Target, a bacterial cupin domain-containing protein: MTDKGPEPFVTDIEDATLGNTAFRDTLWTGKYLQLTVMSIPPGGVVGGEIHDDHDQFIRIESGKAQVVMGPAKDDITFDETVGDDWIALIPAGKFHNIINIGDEDLKLYSLYGPPEHKPGTRHETFADACADPQETDMV

Starting antibody Fv: VH: QVQLQESGAGLVKPSETLSLTCGVAGGSISYQFWSWIRQPPGKGLEWIGEIFYRGYTAYNPSLKSRVTISVDTSKSQFSLKLSSVTAADTAVYYCARRDIFSPGAFVFEYWGQGTLVTVSS VL: DIQMTQSPSILSASVGDRVTITCRASQSIYNALAWYQQKPGKAPTLVIYDASKLQSGVPSRFSGTESGTEFTLTISSLQPDDFATYYCQQAISIPFTFGQGTKLEIK

Backbone model:
């Protein structure tokens, strides 16, 4: 799906999230918000990150995941098992990762405030995301 | 730095259960995937399965009915049981870590030295 | 399961040669491929990840490339330490699967 921002945009987020097969795809980039959808294979991860300049909202559309957060990747102070319809609110400056602990693809969508990724960013796999020179927040 | 060491009996009788333990030193067992990979003599590598530190497992479908992987975080150990073994299960067995925090999270950067398990009468 | 097919099974070469080893995936795995080196009696060691990225400590004579579902490991000037068996691994999904191996031996 092409990034529809910053134009007005309305979509069925459940259909868009469940229908996504990419590791990351950007649906809409505006001035203050960016909407992405993600698909994480079993045993996969979103990737350990710190976003110093952004808060992040994540909603699990389908799957089973472990959500970890803390001041640093070696200092995890928050650890929850989550499933369908759960959200995670990730404050700026906090380390976080999300691990698919289920046996099906984990489908989620995310809002960044303000935008994190270059408009229109699409990564087919976690390895693509790791190789992308524009992706600097991985730790 | 993380160090992995396999231990267990090197000889197992047919139809019995192969049992191995991997000790983890020099790092935390938490927040990682821990794998077993085997290599029959003169042959290639086969991923057996893995365990996430909280006990969630995934197994190679070819072995799923006979495999149990478990973890004891208090002892920094994880283990493999393979039931109903035959001569085809003779292999070097490796434990390995899949590092979810580095690029290429689906690769095995740390391996144990391997232990040969022979299935024989 | 994603099948990984390596060629050749055995490669004979001399010190100083440029050698290539090929791995083909049965379906698209994008750039999610790793190469391992294994010496007799030792565990495999990671050489290349993400199809083309050198693991820390690996000599720059090793390189990896991809074209569609075909992946190539190249050693630009073979050294005595490079005689080993090489395995590819698809790194996109479980069950993780390996190629059958390429034995690189002295000519």

The site is built from strands bearing Gln66, Val68, Asp79 and Ile99, the neighboring Ile101, a loop from Pro41 to Val45, and a partly helical stretch from Glu124 to Ala131. Binder residues are marked HC (heavy chain) or LC (light chain) and numbered sequentially along each chain; unmarked residues are the target's. Nothing here has been assayed, and all structures and effects on binding are a model's predictions.

## Design 1: HC Y31W, HC R54N, LC K53T

The starting Fv is the first baseline. HC Tyr31 lies against Val68 and Ile76 and hydrogen-bonds to Asp79, HC Arg54 touches Gln66 and forms a salt bridge with Asp79, and LC Lys53 rests on Ala131.

With these mutations installed, the binder is predicted to be inferior, and the baseline stays. No reliable pose emerges, so the loss cannot be traced to any one mutation.

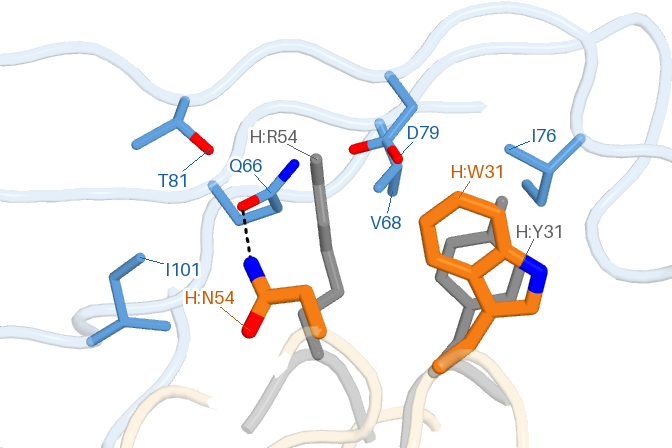
HC Y31W and HC R54N near Gln66, Val68, Ile76 and Asp79, with old side chains gray, new ones orange and target residues blue. The close-ups each come from a single predicted structure, whose polar contacts are dashed; the description keeps to bonds found in a majority of the models.

## Design 2: HC F106L

HC Phe106, in CDR-H3, covers Pro41, Gly43 and Gly44. Leucine versus the baseline: predicted weaker, and not kept. Its placement is uncertain, but a flat ring probably suits the exposed backbone of this glycine-rich loop better than a branched side chain does.

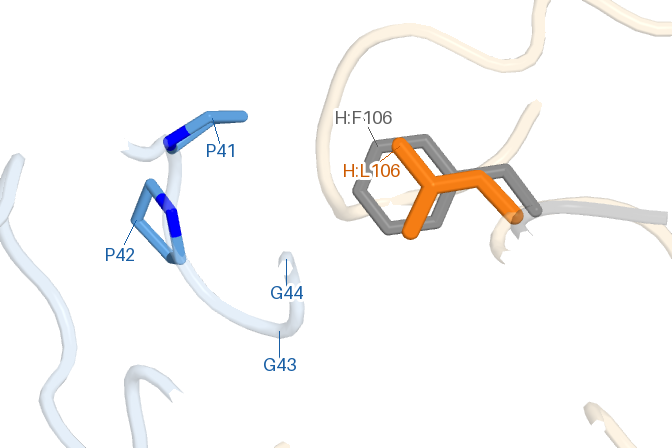
HC F106L beside Pro41, Pro42, Gly43 and Gly44.

## Design 3: HC A58F

HC Ala58, in CDR-H2, makes no lasting contact with the target. The predicted change in binding for phenylalanine is a large increase, and this becomes the baseline. The ring reaches Pro42, Gly43 and Ile101, probably burying surface that a methyl group is too short to cover.

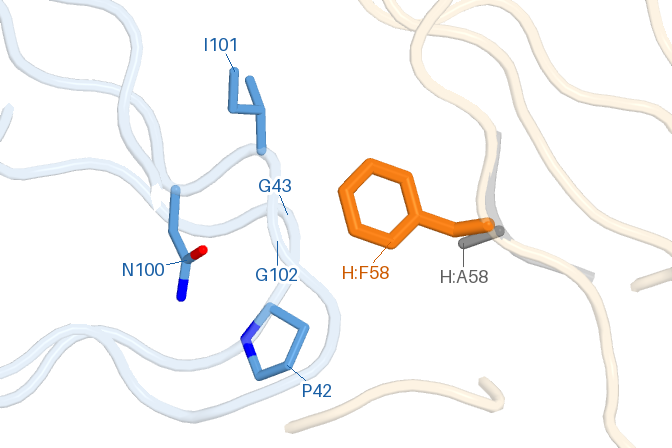
HC A58F with Pro42, Gly43 and Ile101.

## Design 4: HC Y53L, HC Y56H, HC F106Y

HC Tyr53 hydrogen-bonds to Asp79, HC Tyr56 leans on Lys64 and Ile101, and HC Phe106 covers Pro41, Gly43 and Gly44. With these mutations installed, the binder is expected to prove superior, and all three carry forward.

HC Leu53 only grazes Asp79, and HC His56 retains Ile101. HC Tyr106 sits against Gly44 and Phe126 and hydrogen-bonds to the Val45 backbone, while LC Asn31 gains contact with Asp128. Keeping a ring while adding a hydrogen bond is a plausible benefit, but no design isolates it.

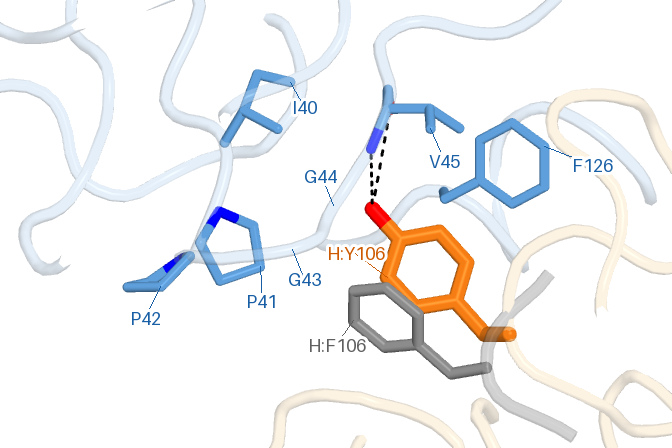
HC F106Y with the Ile40 to Val45 segment and Phe126.

## Design 5: HC I100A

HC Ile100, in CDR-H3, touches Val45, Asn97 and Ile99, and its backbone hydrogen-bonds to Asn97. Alanine versus the baseline: equivalent in the prediction, so isoleucine stays.

The backbone bond survives. HC Phe101 picks up Asn97 and HC Pro103 picks up Cys130, while LC Asn31 loses its packing against Asp128. The gains along CDR-H3 may offset the missing side chain.

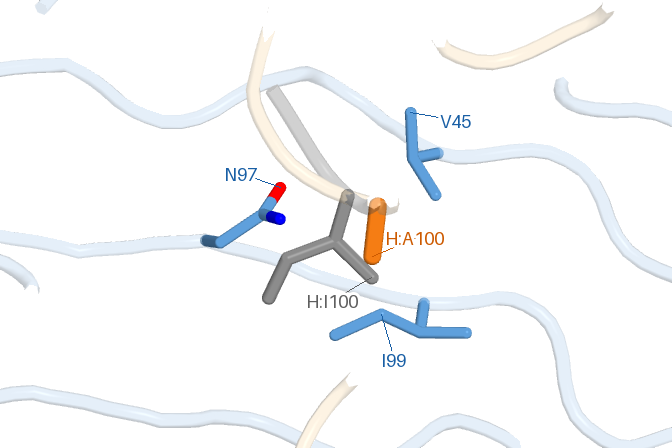
HC I100A with Val45, Asn97 and Ile99.

## Design 6: HC F33Y, HC F52M, HC R98N

HC Phe33 contacts Gly43 and Ile99, HC Phe52 contacts Gln66, Ile99 and Ile101, and HC Arg98 hydrogen-bonds to the Gly43 backbone. The computed change in binding is a large decrease, and the mutations are dropped.

The model finds no dependable pose. Disturbing the hold on Gly43 and Ile99 together may be the cause, though the individual effects are not separable here.

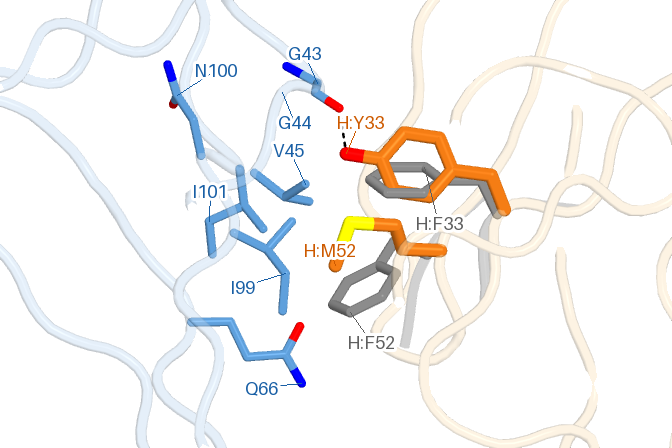
HC F33Y and HC F52M around Gly43, Gln66, Ile99 and Ile101.

## Design 7: LC N31D

LC Asn31, in CDR-L1, hydrogen-bonds to Thr125 and to the backbone of Ala127 and Asp128, packing against the latter pair. With aspartate installed, the binder is predicted to be equivalent, and asparagine stays.

LC Asp31 keeps these contacts except the Ala127 hydrogen bond, and brings a like charge close to Asp128. Its similar shape probably preserves enough of the fit to tolerate that.

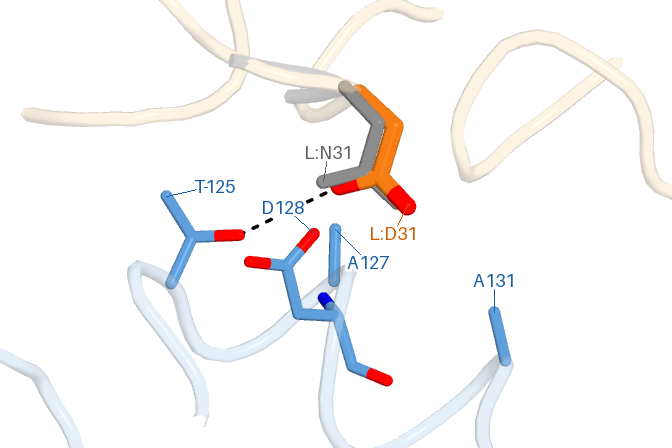
LC N31D with Thr125, Ala127 and Asp128.

## Design 8: HC Q32K

HC Gln32, in CDR-H1, has no consistent partner on the target. Lysine versus the baseline: predicted stronger, and carried forward. It has no consistent partner either, so the contacts do not explain the gain.

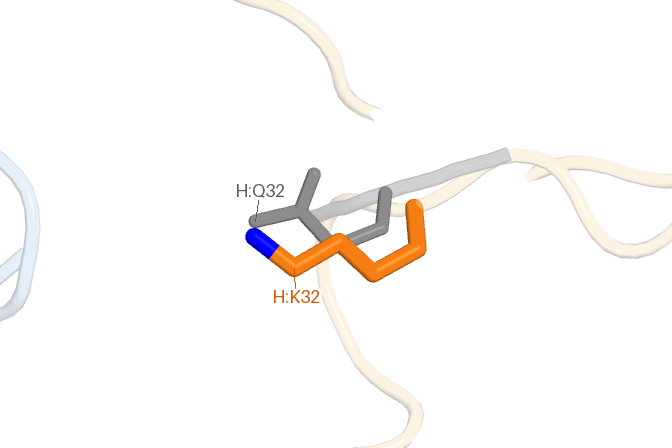
HC Q32K, with no target residue near enough to draw.

## Design 9: LC S93E

LC Ser93, in CDR-L3, touches Pro41. The modelled change in binding for glutamate is essentially none, and serine stays. LC Glu93 makes no stable contact, which suggests that this touch on Pro41 contributes little.

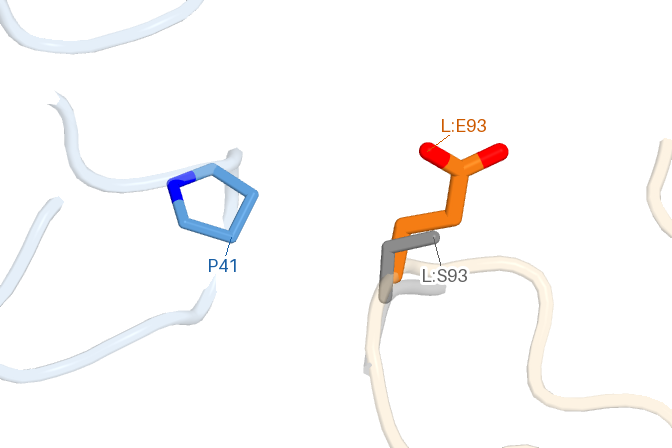
LC S93E beside Pro41.

## Design 10: HC F52P

HC Phe52, in CDR-H2, spans Gln66, Ile99 and Ile101. With proline installed, the binder is predicted to be far inferior, and the baseline holds. The complex cannot be placed with confidence. Proline presumably leaves the two isoleucines uncovered and may also distort the CDR-H2 backbone.

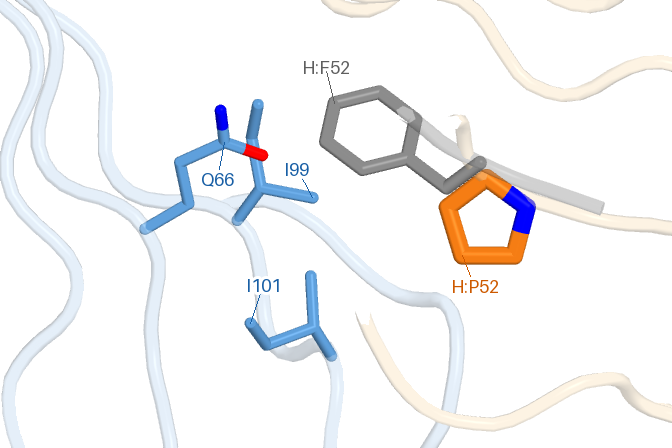
HC F52P with Gln66, Ile99 and Ile101.

## Design 11: HC Y31F, HC R54G, HC A105G

HC Tyr31 contacts Val68, Ile76 and Asp79, hydrogen-bonding to the last. HC Arg54 pairs with the same aspartate, and HC Ala105 rests on Phe126. These mutations versus the baseline: predicted far weaker, and discarded.

HC Phe31 keeps Val68 and Ile76, but neither it nor HC Gly54 holds Asp79, and HC Gly105 scarcely reaches Phe126. HC Phe52 also loses Gln66, and HC Ser102 loses Phe126. Releasing Asp79, uncovering Phe126 and loosening the loops with glycine could each contribute.

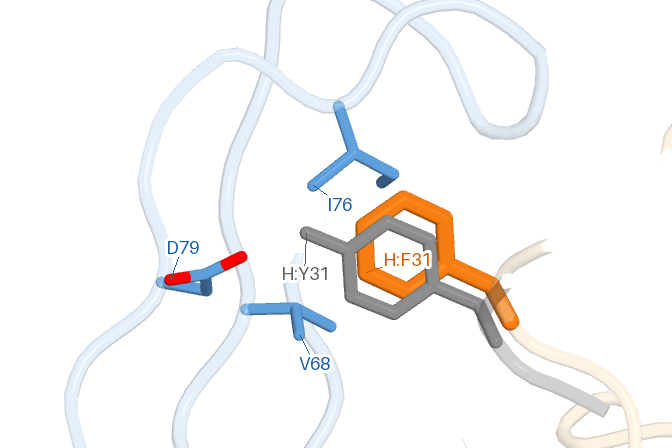
HC Y31F with Val68, Ile76 and Asp79.

## Design 12: HC R54S

HC Arg54, in CDR-H2, forms the salt bridge with Asp79. The predicted change in binding for serine is negligible, and arginine stays.

HC Ser54 has no persistent contact, so the bridge appears dispensable, at least while HC Tyr31 is present. Its loss alone is therefore unlikely to explain designs 1 and 11.

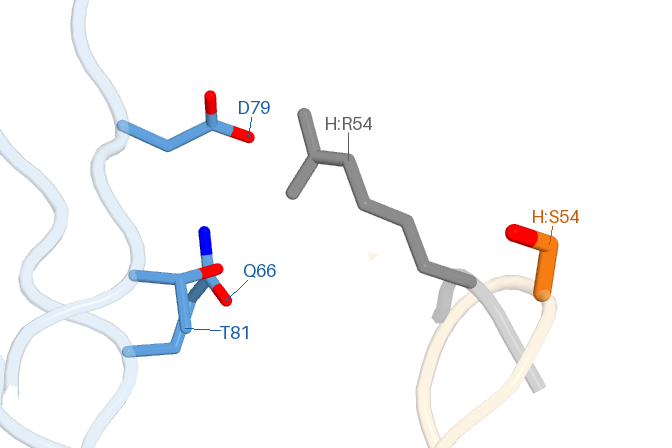
HC R54S with Gln66, Asp79 and Thr81.

## Design 13: HC R98S

HC Arg98, in CDR-H3, hydrogen-bonds to the Gly43 backbone. With serine installed, the binder is expected to prove far inferior, and the mutation is dropped.

No trustworthy pose results. Serine is probably too short to reach Gly43, and arginine may also support the shape of CDR-H3. Design 6, with a short asparagine here, fits that reading.

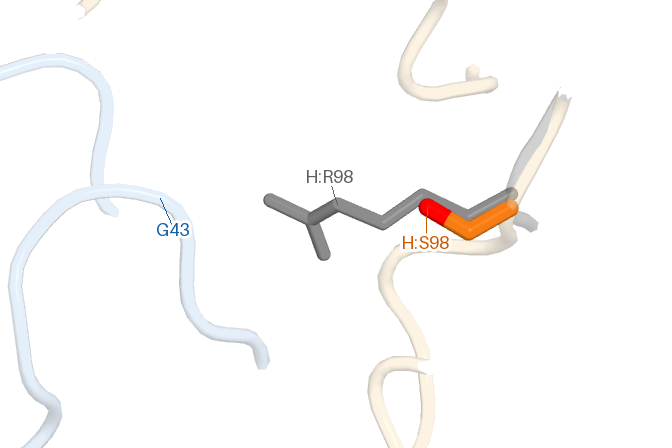
HC R98S near Gly43, with the variant laid onto the earlier design's pose.

## Design 14: HC F33S, HC I100E, LC N31F

HC Phe33 covers Gly43 and Ile99. HC Ile100 touches Val45 and Ile99 and bonds through its backbone to Asn97, while LC Asn31 hydrogen-bonds to Thr125 and the backbone of Ala127 and Asp128. The computed change in binding is a steep decrease, leaving the baseline in place.

The pose is unresolved. Removing a ring, placing a charge beside nonpolar residues and giving up hydrogen bonds are all plausible costs, but none is tested alone.

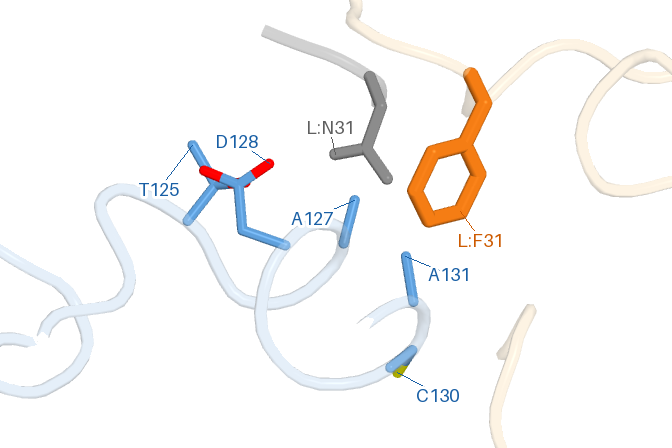
LC N31F with Thr125, Ala127, Asp128, Cys130 and Ala131.

## Design 15: LC I94L

LC Ile94, in CDR-L3, lies against Pro42. Leucine versus the baseline: predicted equivalent, so isoleucine stays. LC Leu94 meets the same proline, suggesting that either branching pattern fits.

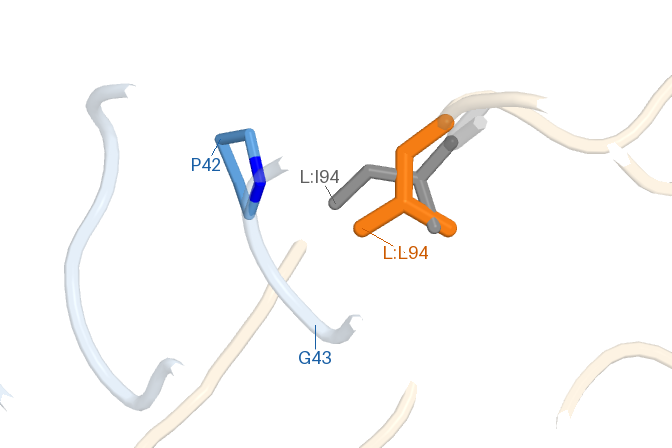
LC I94L with Pro42 and Gly43.

## The resulting binder

Design 8 is the best overall and is predicted to bind far better than the starting Fv. It carries HC Q32K, HC Y53L, HC Y56H, HC A58F and HC F106Y.

Its sequence: VH: QVQLQESGAGLVKPSETLSLTCGVAGGSISYKFWSWIRQPPGKGLEWIGEIFLRGHTFYNPSLKSRVTISVDTSKSQFSLKLSSVTAADTAVYYCARRDIFSPGAYVFEYWGQGTLVTVSS VL: DIQMTQSPSILSASVGDRVTITCRASQSIYNALAWYQQKPGKAPTLVIYDASKLQSGVPSRFSGTESGTEFTLTISSLQPDDFATYYCQQAISIPFTFGQGTKLEIK

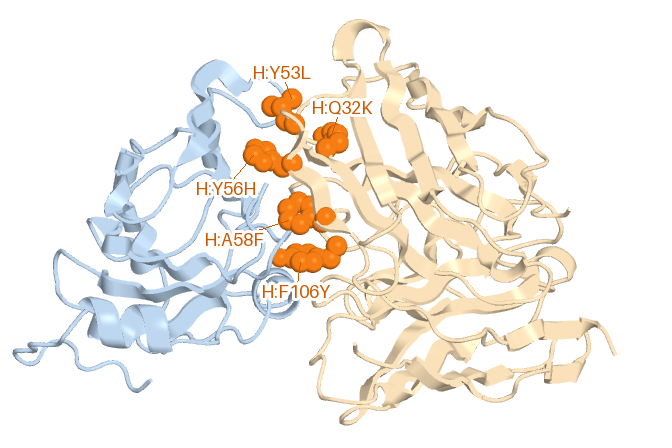
The whole final complex, with the target pale blue, the binder pale orange and side chains that differ from the start as orange spheres.

## What the target wants

The predictions favor aromatic cover over the Pro41 to Val45 loop and the Ile99 and Ile101 patch. Phenylalanine at HC 58 gives the clearest gain, and replacing the ring with proline at HC 52 or leucine at HC 106 is costly. HC Phe33 shares this surface, though it is changed only in combinations. The loop's backbone also offers hydrogen bonds, which favors the long arginine at HC 98 and possibly tyrosine at HC 106, adopted alongside HC Leu53 and HC His56. Lysine at HC 32 is favored for reasons that remain unclear.

There is more latitude at HC 54, HC 100, LC 31, LC 93 and LC 94, where the single mutations tried leave predicted binding about level. That tolerance may not extend to other substitutions or to combinations. The predictions argue against shortening HC Arg98, stripping the central rings, or giving up the polar hold on Asp79 together with packing on Phe126.